# Side-chain preferences at a nanobody interface with MqsR

The target was the mRNA interferase MqsR from Gammaproteobacteria: MAEYRLEDVRKAAQQLNIEYRGRKVQRDAANLGYEICDVADCLCQLTERDFKKTHYRAIGPPDDEYICRYTKVVFDKERVDELYVKFSLIDNYLVVELASFHLPQF

The starting nanobody, numbered sequentially rather than by an antibody scheme, was: EVQLVESGGGLVQPGGSLRLSCAASGFTFSDYAMSWVRQAPGKGLEWIGRILRLFGTYYNPSLKSLVTISRDNSKNTLYLQMNSLRAEDTATYYCARRDDDDDLDSDNDVDNYYWGQGTTVTVSS

This is the structural model for those sequences.
């Protein structure tokens, strides 16, 4: 069961209240061709079915992990990406702190 | 080379206040969220809070009323203001910055931070 309600995640994402946790996640999103609005749209489309697990941390709040399929329009053509998405939600400011945004690793 | 140097610790009486500082160097300070963590003698690490780049601060709920985290990006300095100190606040206080290149699927994330040497606060009569 996810730590954060997707309703709140969507509200934060709709306001573009998203902070990349570090340079790697920002670079991974950019390398896939995702701008902040694309990341926000992906977060808004997450469903409970996409949920995988919650990562509990020694330092700081937990992260929820999702694997989802997202349809991106590239040069007027649809591309379906399978994405590994991991984040915390900061209740005080209703902000998504994005930890991971990349292709799944196997 | 990332360096974090805490200062401002010392002996303080119960009910007192203290401001700790963390001087950062070796990286672009304003690009990173920063954290405060403490460790009481014989205890594990206790996360105090994190100040984000863009969106403010958030805290361990058990400490929220006692602490304020702030930063001055022009001085590359992170601050921790502590009020109404009690004996149980005796600890070594560390500032920390998360590593860019961590393997984030591990639940043991302590090794994914750069740490300062810590500054010791003793709350005693």
């Amino acid at each position: 069961m996810a730590e954060y309600r997707l309703e709140d995640v969507r509200k934060a994402a709709q306001q573009l209240n998203i902070e990349y946790r570090g340079r790697k996640v920002q670079r991974d999103a950019a390398n896939l061709g995702y701008e902040i609005c694309d990341v926000a749209d992906c977060l808004c489309q997450l469903t409970e079915r996409d949920f995988k697990k919650t990562h509990y941390r020694a330092i700081g709040p937990p992260d929820d992990e999702y694997i989802c399929r997202y349809t991106k329009v590239v040069f007027d053509k649809e591309r379906v990406d399978e994405l590994y998405v991991k984040f915390s939600l900061i209740d005080n400011y209703l902000v998504v702190e994005l930890a991971s945004f990349h292709l799944p690793q196997f | 080379e990332v360096q974090l140097v805490e200062s401002g610790g010392g002996l303080v009486q119960p009910g007192g206040s203290l401001r700790l500082s963390c001087a950062a160097s070796g990286f672009t300070f304003s690009d990173y969220a920063m954290s405060w963590v403490r460790q009481a003698p014989g205890k594990g690490l206790e996360w105090i809070g994190r100040i984000l780049r863009l969106f403010g601060t958030y805290y361990n709920p058990s400490l929220k009323s006692l602490v304020t985290i702030s930063r001055d990006n022009s001085k590359n300095t992170l601050y921790l203001q502590m009020n109404s100190l009690r004996a149980e606040d005796t600890a070594t206080y560390y500032c920390a910055r998360r590593d860019d290149d961590d393997d984030l699927d591990s639940d043991n994330d302590v090794d994914n931070y750069y740490w300062g040497q810590g500054t010791t606060v003793t709350v005693s009569s």

All structures and effects on binding came from a structure prediction model and were plausible estimates, not measurements.

## Contacts across the three binding loops

The first mutant, Tyr32→Phe in CDR1, was predicted to bind about as well as the starting nanobody, which remained the template. Removing the hydroxyl cost a hydrogen bond to target Arg23, while binder Asp101 gained a salt bridge with target Arg27. The hydrogen bond therefore seemed either dispensable or compensated.

Arg50→Leu with Asp107→Trp was predicted to impair binding severely and was discarded. Binder Arg50 had formed a salt bridge with target Glu97, whereas Asp107 in CDR3 had only grazed target residues His55 to Ala58. The mutant could not be placed reliably on MqsR, so the lost ion pair and the added bulk were only possible causes.

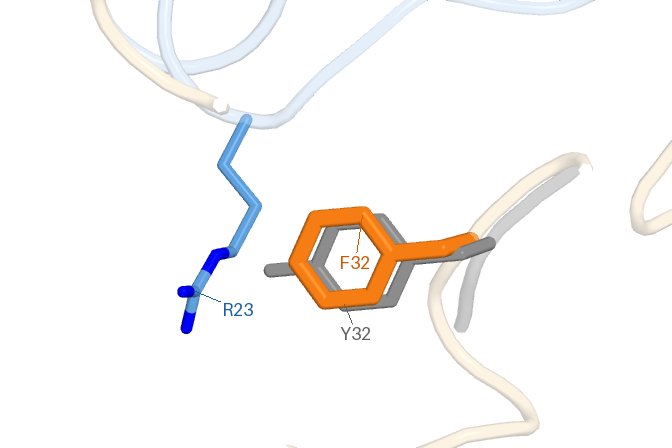
Tyr32→Phe beside target Arg23, with the old side chain gray, the new one orange and target residues blue. Here and below, any dashes link polar atoms that lie close in one sampled model; only those that persist from model to model count as bonds in the text.

Combining Ala33→Tyr, Leu104→Phe and Asp109→Asn gave a mutant expected to be a much weaker binder, and it was not kept. In the template, Ala33 lay at the edge of target Glu19, the Leu104 backbone hydrogen-bonded to target Arg57 and Lys86, and Asp109 rested against target Arg57. Larger rings may have crowded the interface, or neutralizing Asp109 may have removed an attraction, but there was no dependable structure to decide between them.

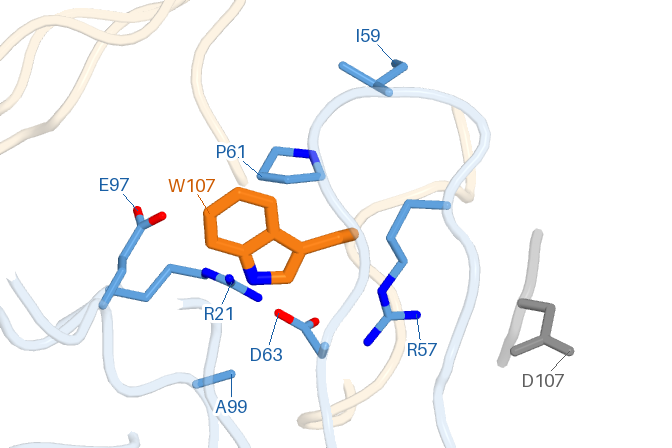
Asp107→Trp, from the second mutant, overlaid on the template's pose near target Arg57, Ile59 and Asp63.



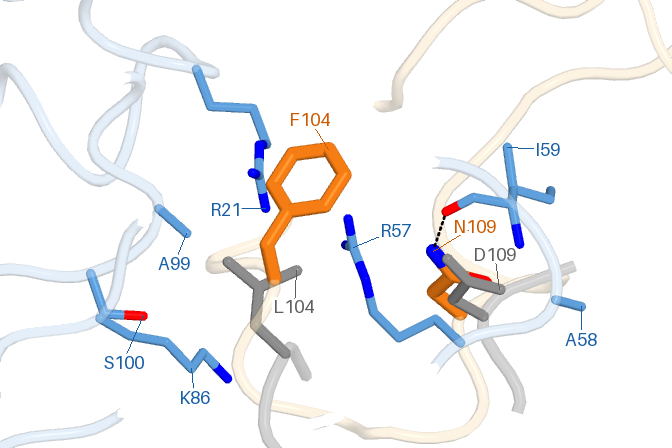
Leu104→Phe and Asp109→Asn with target Arg21, Arg57, Ile59 and Lys86.

Phe55→Leu with Tyr113→Ile was also predicted to impair binding greatly, leaving the template unchanged. Binder Phe55 had covered target Asn17, Glu19 and Val95, and binder Tyr113 had lain against target Ile59. Aliphatic side chains perhaps could not replace these broad rings, although the mutant's position was too uncertain to show this.

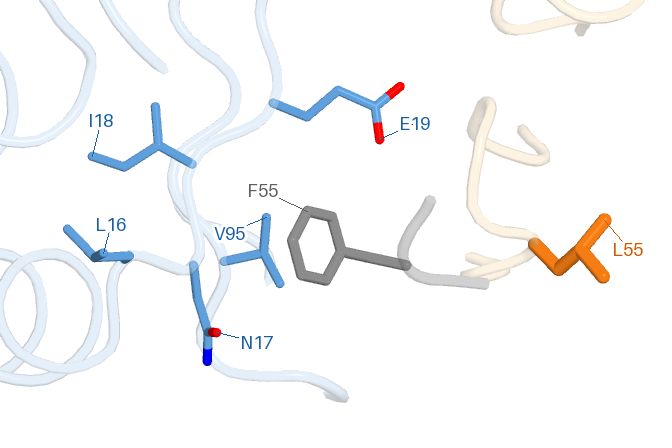
Phe55→Leu overlaid on the template's pose near target Asn17, Glu19 and Val95.

## CDR2 and the acidic stretch of CDR3

Gly56→Pro left predicted binding essentially unchanged and was not adopted. Proline packed against target Tyr93, which glycine had scarcely reached, and CDR1 gained polar contacts with target Arg23. These gains may have been offset by losses, including the backbone hydrogen bond from binder Thr57 to target Tyr93 and the salt bridge from binder Asp105 to target Lys86.

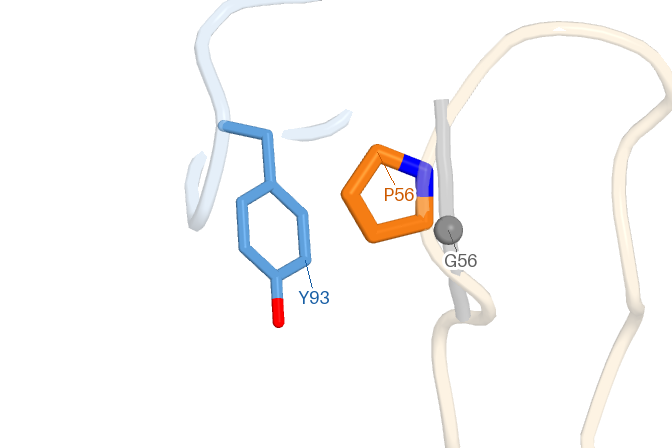
Gly56→Pro beside target Tyr93.

Thr57→Ala was predicted to improve binding, and this mutant became the template. The hydrogen bond to target Tyr93 survived, since it used the binder's backbone. Binder Phe55 now also packed against that tyrosine, binder Arg53 bonded to the backbone of target Tyr20, and binder Asp31 paired with target Arg23, although binder Asp105 lost its links to target Tyr84 and Lys86. The smaller side chain plausibly let CDR2 settle more closely.

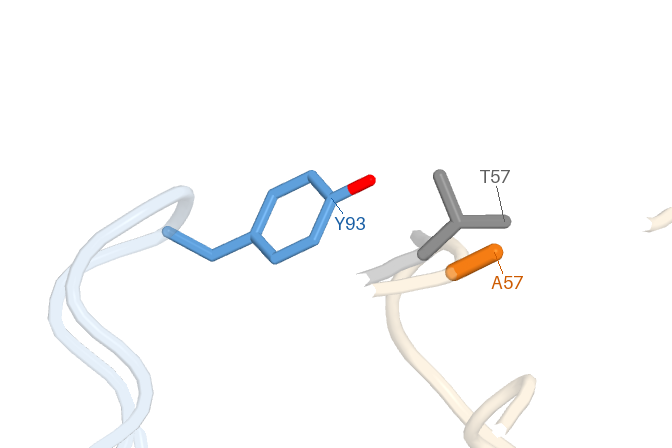
Thr57→Ala beside target Tyr93.

Arg53→Val, Leu54→Lys and Asp102→Ala together made no appreciable difference to predicted binding, so the template stood. Both CDR2 positions kept their backbone hydrogen bonds to target Glu19, and Lys54 added a bond to the backbone of target Ile18. Binder Ala102 gave up salt bridges with target Arg21 and Arg57 but also removed a negative charge near target Asp63, so gains and losses may have cancelled.

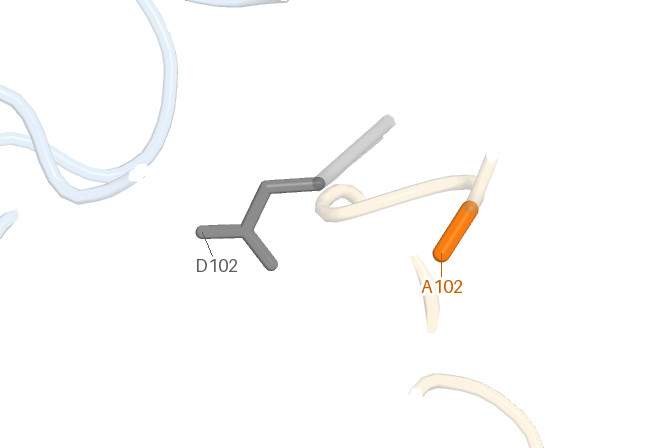
Asp102→Ala with the old binder overlaid on the new pose and no target residue close enough to draw.

The mutant carrying Arg53→Ala, Asp100→Gln and Asp105→Thr was expected to be a weaker binder and was set aside. Binder Ala53 kept the backbone bond to target Glu19 but no longer packed against it. In CDR3, Gln100 lost the hydrogen bond to the backbone of target Arg23, and Thr105 lost a salt bridge with target Lys53 and a hydrogen bond to target His55. Any of these losses could have contributed.

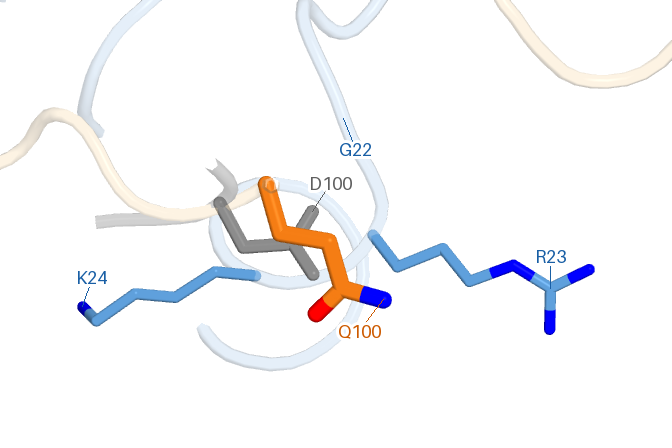
Asp100→Gln near target Gly22, Arg23 and Lys24.

Ala57→Thr with Asp109→Gly was predicted to impair binding sharply and was rejected. The restored threonine made no stable contact, while glycine lost the packing of binder Asp109 against target Arg57. Reversing a favorable mutation presumably explained part of the decline, and a more flexible, less acidic CDR3 may have deepened it.

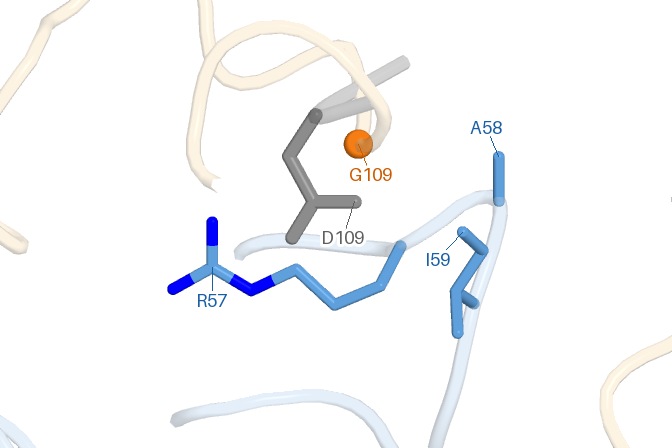
Asp109→Gly near target Arg57, Ala58 and Ile59.

## The target surface around Arg21, Pro61 and Ile90

Tyr58→Phe with Arg98→Ile was expected to give a stronger binder, and both mutations were carried forward. Binder Phe58 still packed against target Pro61 and Ile90, without the hydrogen bond to target Glu97. Binder Ile98 preserved the packing against target Arg21 while removing a positive charge close to target Arg21 and Arg57. Relief of this repulsion was the likelier explanation, although neither mutation was examined alone.

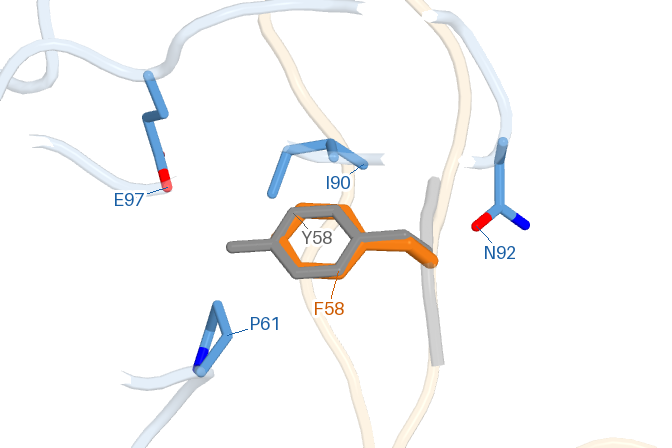
Tyr58→Phe among target Pro61, Ile90, Asn92 and Glu97.

On its own, Arg53→Ala was predicted to impair binding, so arginine stayed. The backbone hydrogen bond to target Glu19 disappeared, and alanine only brushed target Arg21 and Gly22. A side chain larger than a methyl group apparently helped to position this part of CDR2.

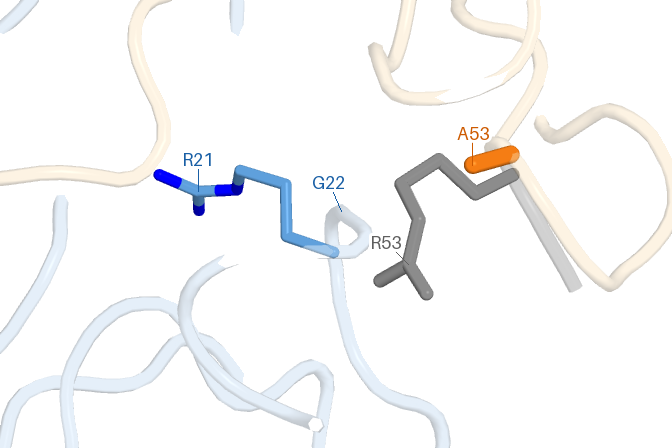
Arg53→Ala near target Arg21 and Gly22, with the old binder overlaid on the new pose.

Phe58→Met, Ile98→Tyr and Asp100→Tyr together weakened predicted binding and were dropped. Binder Met58 and Tyr98 retained their predecessors' packing partners, but Tyr100 lost its hold on target Arg23. Binder Asp109 also lost its salt bridge with target Arg57 and its bond to the backbone of target Ala58, suggesting a disturbed CDR3.

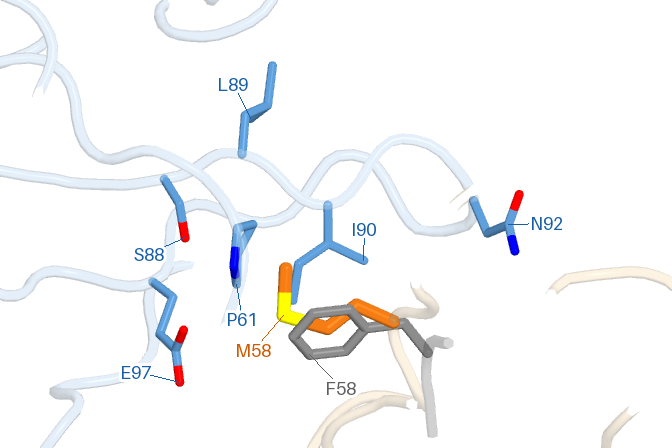
Phe58→Met among target Pro61, Ile90 and Glu97.

With Ala57→Lys, Phe58→Arg and Val110→Tyr, the nanobody was expected to be a far weaker binder, and the template was retained. No trustworthy arrangement of the complex emerged. Binder Ala57 had bonded through its backbone to target Tyr93, and binder Val110 had only skimmed target Ile59. Arginine would probably suit the nonpolar target Pro61 and Ile90 less well than phenylalanine, but its effect could not be separated from the others.

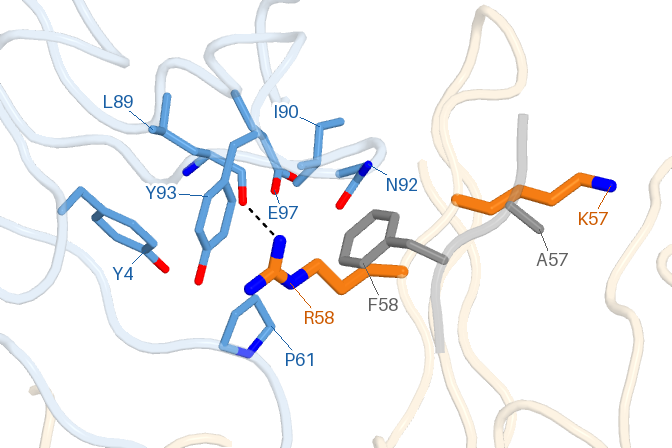
Phe58→Arg and Ala57→Lys near target Pro61, Ile90, Tyr93 and Glu97.

Arg53→Val, Leu54→Lys and Phe58→Tyr were jointly predicted to improve binding and entered the template. Binder Val53 packed against target Glu19, both it and Lys54 kept their backbone bonds to that residue, and Tyr58 regained the hydrogen bond to target Glu97. The first two mutations had been neutral alongside Asp102→Ala, so their contribution remained uncertain. The return of tyrosine also suggested that Ile98, rather than Phe58, had driven the preceding gain.

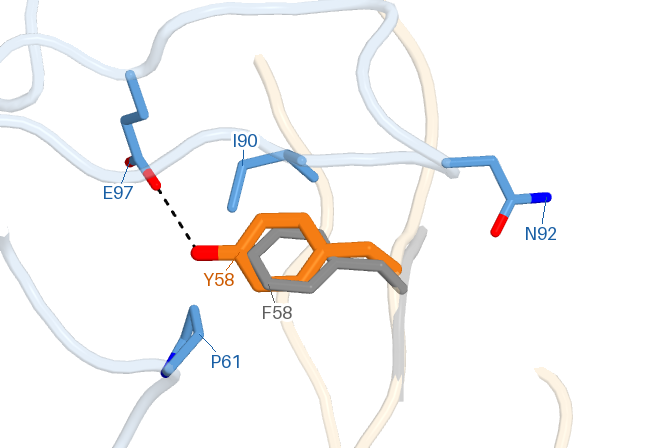
Phe58→Tyr among target Pro61, Ile90, Asn92 and Glu97.

## Polar contacts near target Asn17, Arg23 and Lys24

Phe55→Tyr was predicted to be neutral and was not carried forward. The ring still lay against target Asn17 and Val95, adding a hydrogen bond to the former and packing with target Tyr93. The contacts did not explain why these additions brought no benefit.

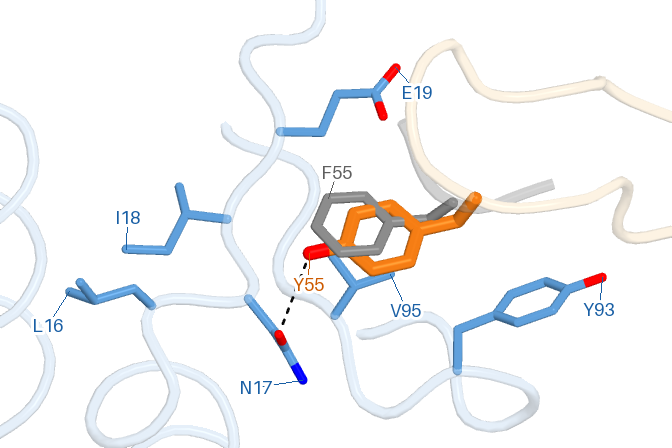
Phe55→Tyr near target Asn17, Tyr93 and Val95.

Arg50→His, Asp103→Trp and Asp107→Leu were together predicted to impair binding, so none was kept. The shorter binder His50 lost the salt bridge with target Glu97 and a hydrogen bond to the backbone of target Arg21. In CDR3, Trp103 still touched target Lys24 but could not pair with its charge, and Leu107 lost contact with target His55. Each mutation removed a polar interaction, and the cost may have been shared.

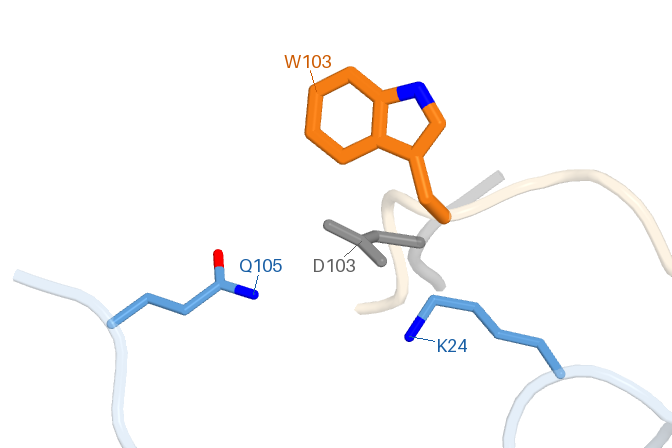
Asp103→Trp near target Lys24 and Gln105.

Asp31→Ser, Tyr32→His and Asn112→Leu produced a mutant expected to bind more weakly, and it was not retained. Binder residues 31 and 112 made little or no contact in either form, while His32 only grazed target Arg23, against which tyrosine had packed. Binder Asp100 and Asp109 also lost their bonds to the backbones of target Arg23 and Ile59, respectively, so the effect probably extended beyond the mutated sites.

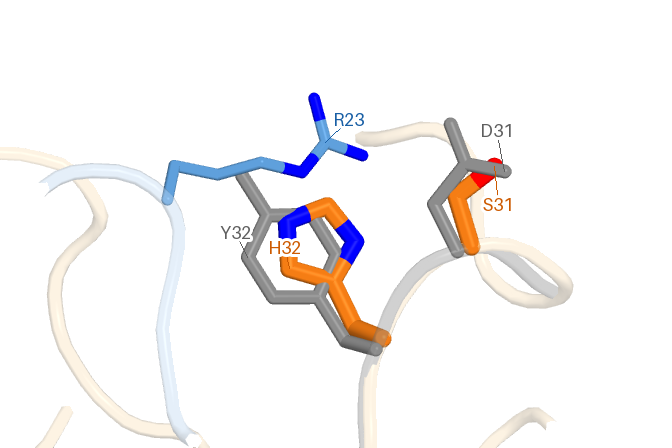
Tyr32→His and Asp31→Ser beside target Arg23.

## The interface as a whole

The best design carried Arg53→Val, Leu54→Lys, Thr57→Ala and Arg98→Ile. Its interface was modelled with confidence, and it was expected to be a much stronger binder than the starting nanobody.

Its sequence was: EVQLVESGGGLVQPGGSLRLSCAASGFTFSDYAMSWVRQAPGKGLEWIGRILVKFGAYYNPSLKSLVTISRDNSKNTLYLQMNSLRAEDTATYYCARIDDDDDLDSDNDVDNYYWGQGTTVTVSS

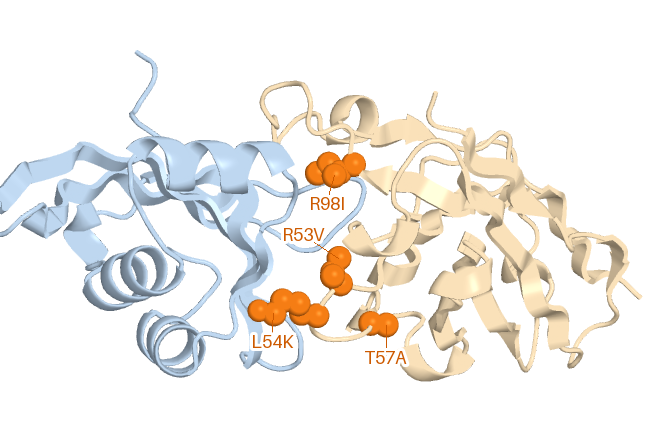
The final complex, with MqsR pale blue, the nanobody pale orange and side chains that differ from the start shown as orange spheres.

In CDR2, the predictions favored backbone hydrogen bonds from positions 53 and 54 to target Glu19, with valine or arginine rather than alanine at 53. They also favored an aromatic ring at 55, a small alanine at 57, and an aromatic residue at 58 against target Pro61 and Ile90, with binder Arg50 pairing with target Glu97. Target Ile59 was enclosed by the hydrophobic side chains of binder Val37, Trp47, Tyr113 and Trp115, of which only Tyr113 was varied.

Toward the basic surface of MqsR, the predictions favored nonpolar isoleucine at binder position 98 beside target Arg21, and aspartates at binder positions 100, 103 and 109 facing target Arg23, Lys24 and Arg57, respectively. They argued against positive charge at binder positions 58 and 98, replacing Arg50, and trading these aspartates for neutral or bulky residues, although these cautions rested on mutants with several changes.